The target was polynucleotide kinase.

Target sequence: MLNKPTMFIMLGLPGSGKSTYVNTHFVPAGVQVLCADDLRLAHGHKFYGPLEQQIHGMLYTLARAHMLRGLDVVVDECTVRTSYVQRWVRLAEDMGYNVKVIHLKTPKEVCVERRKTVTPDFPLDVIDMKERDLVRNLPDIKAMLNPEEYMEVE

Starting minibinder sequence: MDKEKILKAFEQFAKALEVNSLEEGEAIIKFMAEGMKHNNATPKLDVDENGNPVIKFTFDFDGEKRTLNMKGDKKFLEKVLKKFEKYLKQ

In silico complex, binder last:
Amino acid sequence: MLNKPTMFIMLGLPGSGKSTYVNTHFVPAGVQVLCADDLRLAHGHKFYGPLEQQIHGMLYTLARAHMLRGLDVVVDECTVRTSYVQRWVRLAEDMGYNVKVIHLKTPKEVCVERRKTVTPDFPLDVIDMKERDLVRNLPDIKAMLNPEEYMEVE
Amino acid sequence: MDKEKILKAFEQFAKALEVNSLEEGEAIIKFMAEGMKHNNATPKLDVDENGNPVIKFTFDFDGEKRTLNMKGDKKFLEKVLKKFEKYLKQ
Repeated sequence: MLNKPTMFIMLGLPGSGKSTYVNTHFVPAGVQVLCADDLRLAHGHKFYGPLEQQIHGMLYTLARAHMLRGLDVVVDECTVRTSYVQRWVRLAEDMGYNVKVIHLKTPKEVCVERRKTVTPDFPLDVIDMKERDLVRNLPDIKAMLNPEEYMEVE
Repeated sequence: MDKEKILKAFEQFAKALEVNSLEEGEAIIKFMAEGMKHNNATPKLDVDENGNPVIKFTFDFDGEKRTLNMKGDKKFLEKVLKKFEKYLKQ
């Protein structure tokens, strides 16, 4: 059997370097990037709450379209919710895809400093909230996965 | 500039439509049309360099014209174009 295609799922705090990691390791390898920020920009927004449900639904739709072509995909969104990760894992399973979660373990303090530099208006208390959610949710996220499907990056 | 990211997103929408039925693709068409309104983009039935039917999407970024093509059989593209025209009028 030829190699199965893979869905990569980025996990990490805002400011952890997910986009840099994707651009360094996945874009040159031809992995199709599923990035909510690009969809927001196509609609003239950086973030607009009333549109967010449609953004996430369309991200799923685009993922499925790439996967029907047998292409590797990487999900680059800023979510730590167990239900969102479960939805992605279920899609990968349904499509016969390998799954790999890549957890960028960048310390919160570094994430805060990076966000101050890149996005001065970013609400920094969001990083604290996302950290608490991630700590709460990580055991459940790991429980969905075989050990080889979860990788930490410092 | 955001122009390249915007075009990349629309290219993904078009490619997703190429592999879906019209029924499954209507949500993509509606979503894409809303973004097209924001970016002064228009669709037109056309042919590519080989004579194959396409929908050509033309974006006007403050006078800079950019285009992308969506492939398909002519009857399918005519139906898709009609849906775009419907949602662009709303």

Every structure described here, and every gain, loss or lack of change, was computed rather than measured.

The first trial made the swap I28H in the binder's second helix, where isoleucine rested against the target's M58 and T61. The result was a predicted loss, and the starting design remained the incumbent. Histidine reached the same residues, so the difference probably lay in the quality of the contact: a polar ring is a less natural partner for methionine than a branched hydrocarbon is.

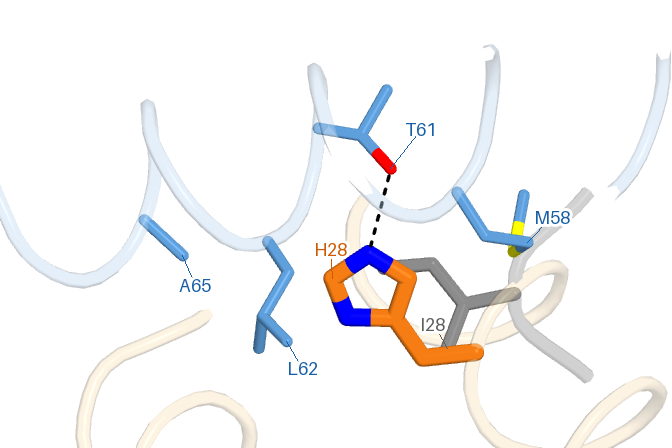
The I28H swap, with the old side chain in gray, the new one in orange and target residues M58, T61, L62 and A65 in blue. The close-ups each come from a single predicted structure, whose polar contacts are dashed; the discussion ignores those that don't recur across predictions.

Trial 2 tested E34P further along that helix, at a glutamate that only grazed the target's H43. The modelled interaction got much weaker, and the swap was dropped. The variant could not be placed reliably on the target, leaving no contacts to inspect. Proline lacks the backbone amide hydrogen that a helix uses for hydrogen bonding, so it may have distorted the helix itself.

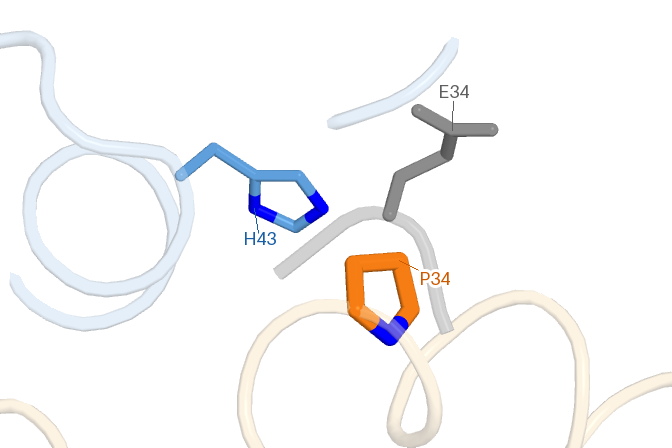
The binder's E34P swap beside target residue H43.

In the binder's first helix, I6 lay against the target's L41 and A42, and trial 3 changed it with I6K. The predicted effect was neutral, so the incumbent stayed. Lysine kept L41 but gave up A42, while the backbone of the binder's G35 gained a hydrogen bond to the target's H43. The hydrocarbon stem of lysine could plausibly do part of isoleucine's job.

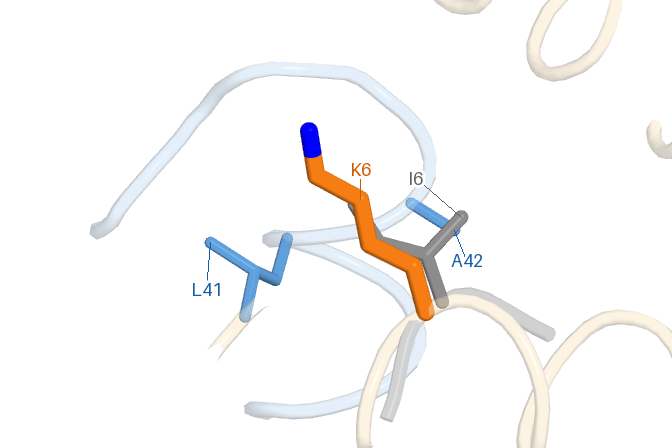
The I6K swap with target residues L41 and A42.

Trial 4 introduced Q12K, also in the first helix. The glutamine touched the target's L62 and formed hydrogen bonds to its H66 and the backbone of its V33. This variant was a poorer predicted binder and was set aside. Lysine preserved the bond to V33 but lost both L62 and H66, suggesting that a flexible, positively charged side chain was a poor match for this partly nonpolar patch.

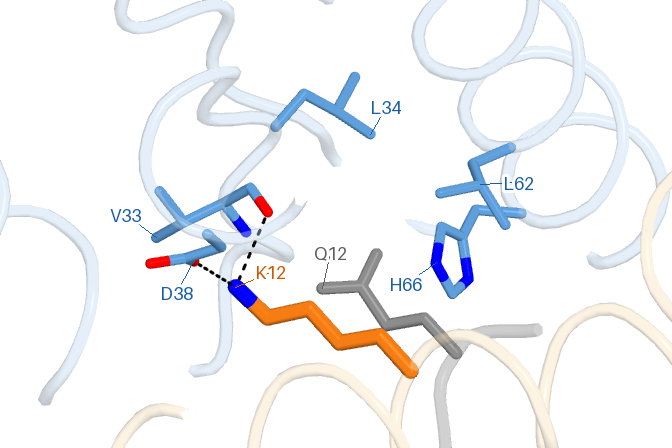
The Q12K swap among target residues V33, L34, D38, L62 and H66.

Next came N39L in trial 5, replacing a second-helix asparagine that hydrogen-bonded to the backbone of the target's A42. The predicted effect was negative, and asparagine was retained. Leucine still touched A42, but its side chain could not make the bond. Elsewhere, the binder's F13 and E34 picked up the target's A42 and H43 respectively, and the binder's H38 parted from the target's G44. The added packing apparently did not make up for the missing hydrogen bond.

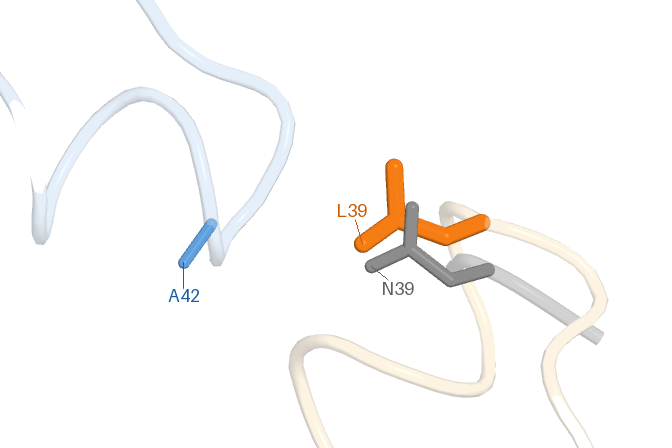
The binder's N39L swap next to target residue A42.

Trial 6 made the swap A27V at a second-helix alanine in marginal contact with the target's M58. Predicted binding was essentially unchanged, and the incumbent stood. Valine also only brushed M58, although the target's H43 gained a contact with the binder's F13 and a hydrogen bond to the backbone of the binder's G35. Position 27 seemed too peripheral for a little extra bulk to matter.

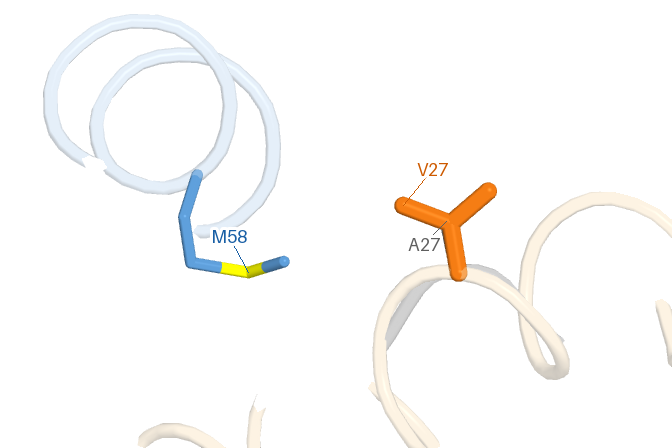
The A27V swap with target residue M58.

Trial 7 tested Q12L, removing the glutamine that touched the target's L62 and hydrogen-bonded to its V33 backbone and H66. A large predicted gain followed, and this variant became the incumbent. Leucine nestled among the target's Q32, L34, L62 and H66, with a hydrogen bond from its own backbone to H66. The binder's F13 also reached the target's A42, and its I28 reached L62. Burying a nonpolar side chain against the target's leucines was probably worth more than glutamine's hydrogen bonds, which had to compete with water.

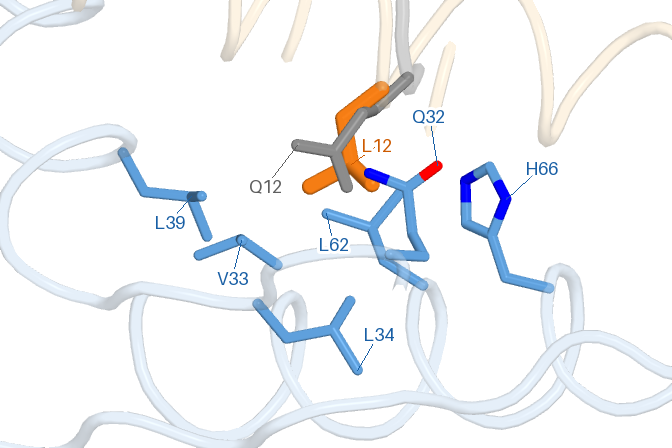
The Q12L swap among target residues Q32, V33, L34, L39, L62 and H66.

With L12 carried forward, trial 8 added F31W in the second helix. The phenylalanine sat among the target's L39, H43, Q54, I55 and M58, and its backbone hydrogen-bonded to H43. The variant was a far poorer predicted binder and was discarded. Tryptophan kept most of these neighbours and added a hydrogen bond to H43, but it lost L39, and the binder's D2 slipped away from the target's L41. The larger ring may have been unable to seat itself as deeply in the pocket.

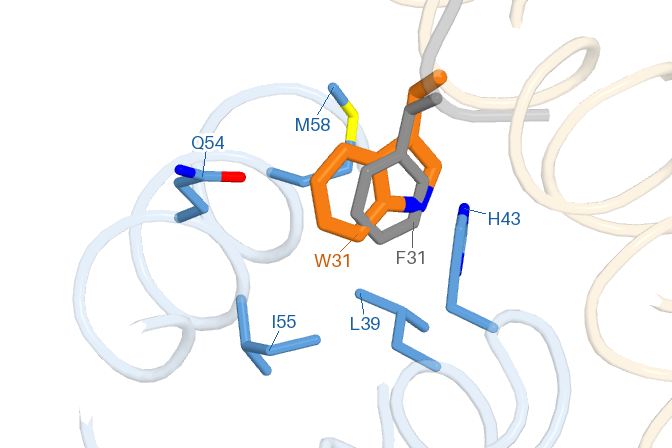
The F31W swap surrounded by target residues L39, H43, Q54, I55 and M58.

In trial 9 the swap was H38E. In the incumbent, this second-helix histidine leaned on the target's H43 and hydrogen-bonded to its backbone. The modelled interaction got weaker, so histidine stayed. Glutamate still touched H43 but without the bond, perhaps because a carboxylate, unlike histidine, cannot donate one. The binder's E34 gained contact with H43 and a hydrogen bond to the target's Q54, while the binder's D2 lost the target's L41.

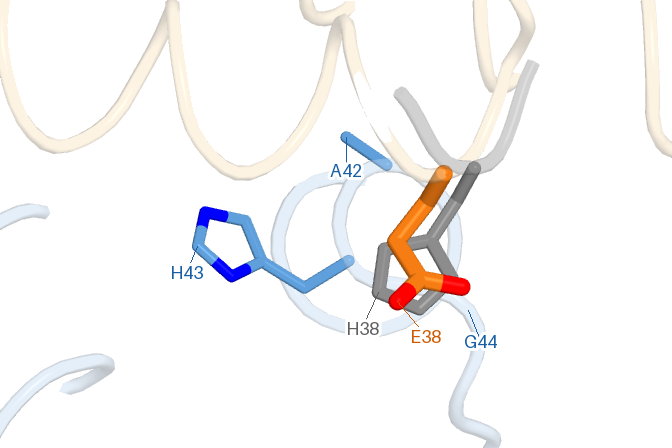
The H38E swap near target residues A42, H43 and G44.

Trial 10, G35M, put a long side chain where a second-helix glycine had only skimmed the target's A42 and H43. It brought a predicted loss and was not kept. Methionine made contact with A42, but the binder's F10 and F13 both lost that residue. F13 now met the target's M58, and the binder's I28 lost the target's L62. Glycine had probably left room for the helices to approach the target closely, and methionine crowded that space.

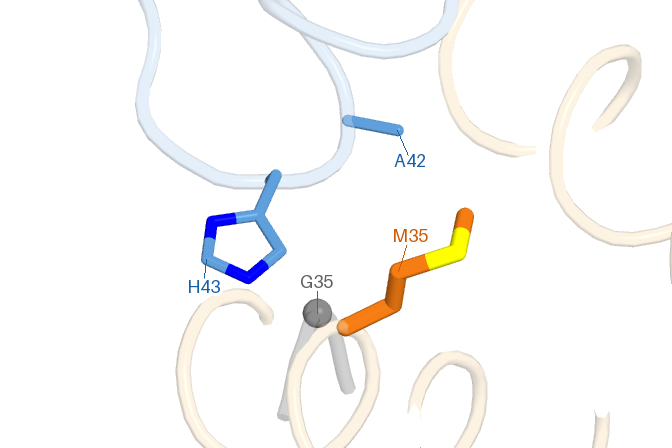
The G35M swap with target residues A42 and H43.

Trial 11 made the swap N20L in the loop between the binder's first and second helices, where asparagine lay just within reach of the target's A65. The predicted effect was positive, and the design carrying both L12 and L20 took over as the incumbent. Leucine settled against A65, which likely extended the nonpolar interface. Contacts around the target's H43 shifted too: the binder's E34 now touched it and hydrogen-bonded to it, F31 lost its backbone bond to it, and H38 no longer leaned on it.

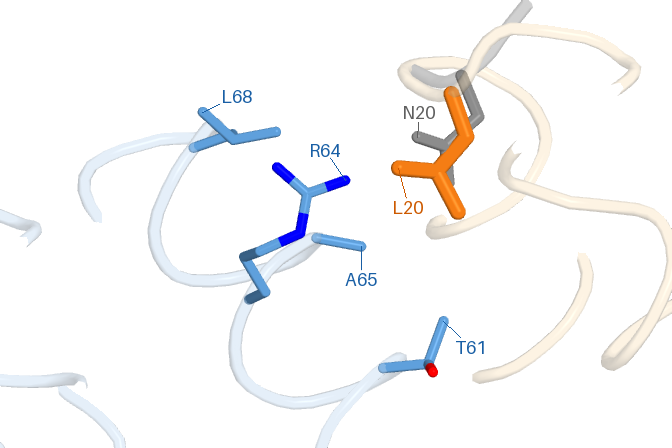
The N20L swap alongside target residues T61, R64, A65 and L68.

Trial 12 applied F31D to the binder's phenylalanine, which still lay among the target's L39, H43, Q54, I55 and M58. The predicted loss was large, leaving the incumbent in place. Aspartate hydrogen-bonded to H43 and Q54 and touched H43 and M58, but reached neither L39 nor I55. The binder's E34 lost its hold on H43, while its H38 regained contact there. A short, charged side chain presumably left the nonpolar part of the pocket empty, at a cost the new bonds could not repay.

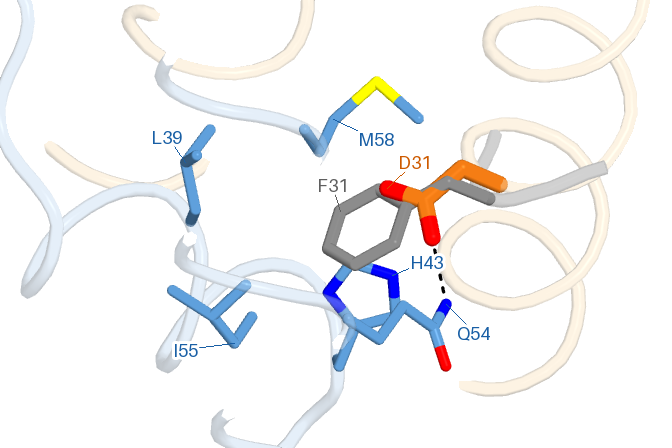
The F31D swap among target residues L39, H43, Q54, I55 and M58.

In trial 13, L12E replaced the binder leucine that contacted the target's Q32, L34, L62 and H66. The variant was a poorer predicted binder, and leucine remained. Glutamate touched only H66, without the backbone hydrogen bond, and the binder's I28 lost L62. The binder's F13 gained contact with the target's M58, and its E34 gained a hydrogen bond to the target's Q54. As with lysine earlier, a charge seemed ill suited to the target leucines around this position.

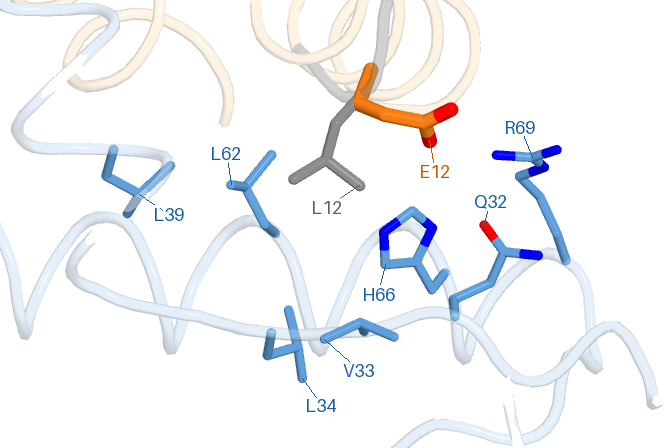
The L12E swap with target residues including Q32, L34, L62 and H66.

Trial 14 tested F31E, exchanging the binder's ring between the target's L39, H43, Q54, I55 and M58 for an acid one carbon longer than aspartate. The modelled interaction became far weaker, and the swap was rejected. No dependable arrangement of the complex emerged, so contacts could not explain the result. Taken with tryptophan and aspartate, it suggested that this pocket was sensitive to both size and polarity.

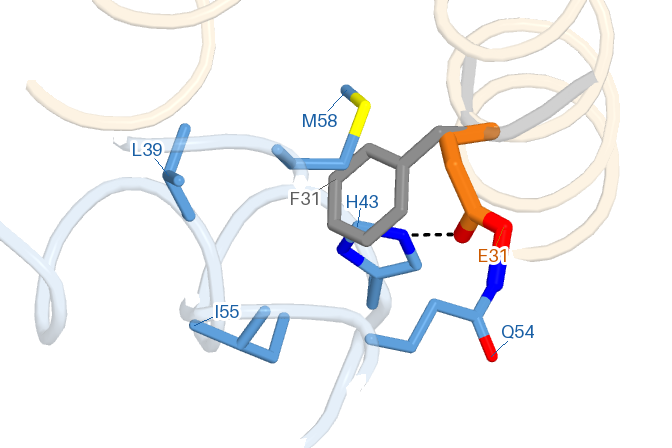
The F31E swap with target residues L39, H43, Q54, I55 and M58.

Trial 15 made the swap D2T at the start of the binder's first helix, where aspartate now made only glancing contact with the target's L41. There was no appreciable predicted change, and the incumbent was kept. Threonine rested against L41, and the binder's F13 gained the target's M58. This end of the helix probably contributed little with either residue.

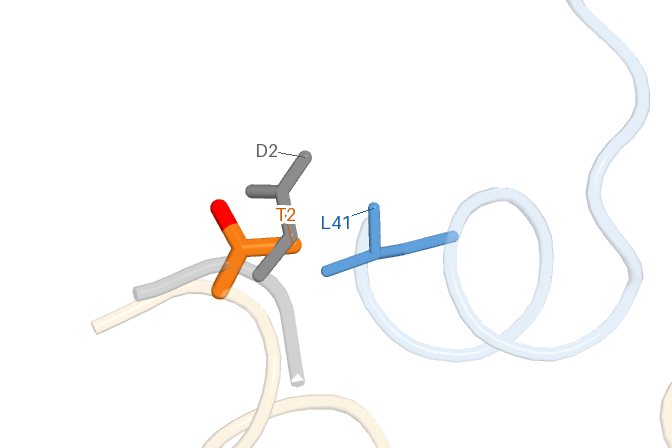
The binder's D2T swap beside target residue L41.

The best design overall was the one from trial 11, combining Q12L and N20L. It was a far better predicted binder than the start, and its interface was modelled with confidence.

Final sequence: MDKEKILKAFELFAKALEVLSLEEGEAIIKFMAEGMKHNNATPKLDVDENGNPVIKFTFDFDGEKRTLNMKGDKKFLEKVLKKFEKYLKQ

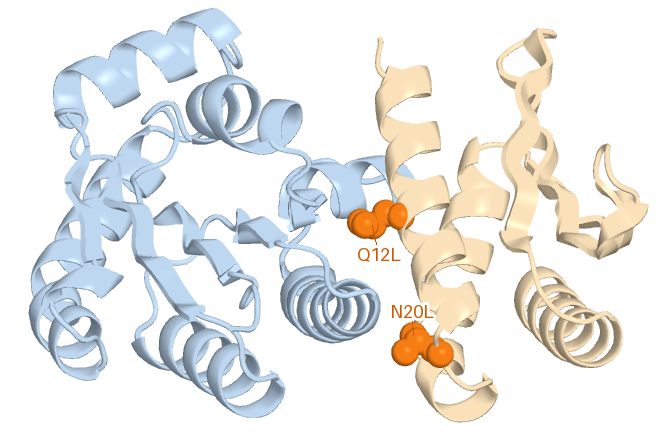
The whole final complex, with the target in pale blue, the binder in pale orange and the changed side chains, L12 and L20, as orange spheres.

The predictions favored a binder whose helices laid well-fitted nonpolar side chains against this largely helical site. At binder position 12 they preferred leucine, facing the target's L34 and L62, to glutamine or either charge. At position 31 they strongly preferred phenylalanine, reaching the target's L39, I55 and M58, to a larger ring or an acid. Isoleucine at 28, against the target's M58, T61 and L62, and leucine at 20, against its A65, extended that surface. The binder's F10, F13 and V19 also lined the final interface, and its E24 formed a salt bridge with the target's R64, but none of these was varied.

Near the target's A42, H43 and G44, the predictions favored keeping the binder's small G35 and its polar H38 and N39, with N39 bonded to the target's backbone. Binder positions 2, 6 and 27 tolerated the swaps tried, without predicted benefit. The changes to avoid were charged or polar replacements at the main nonpolar contacts, a long side chain at 35, loss of the hydrogen-bond donors at 38 and 39, and proline within the second helix.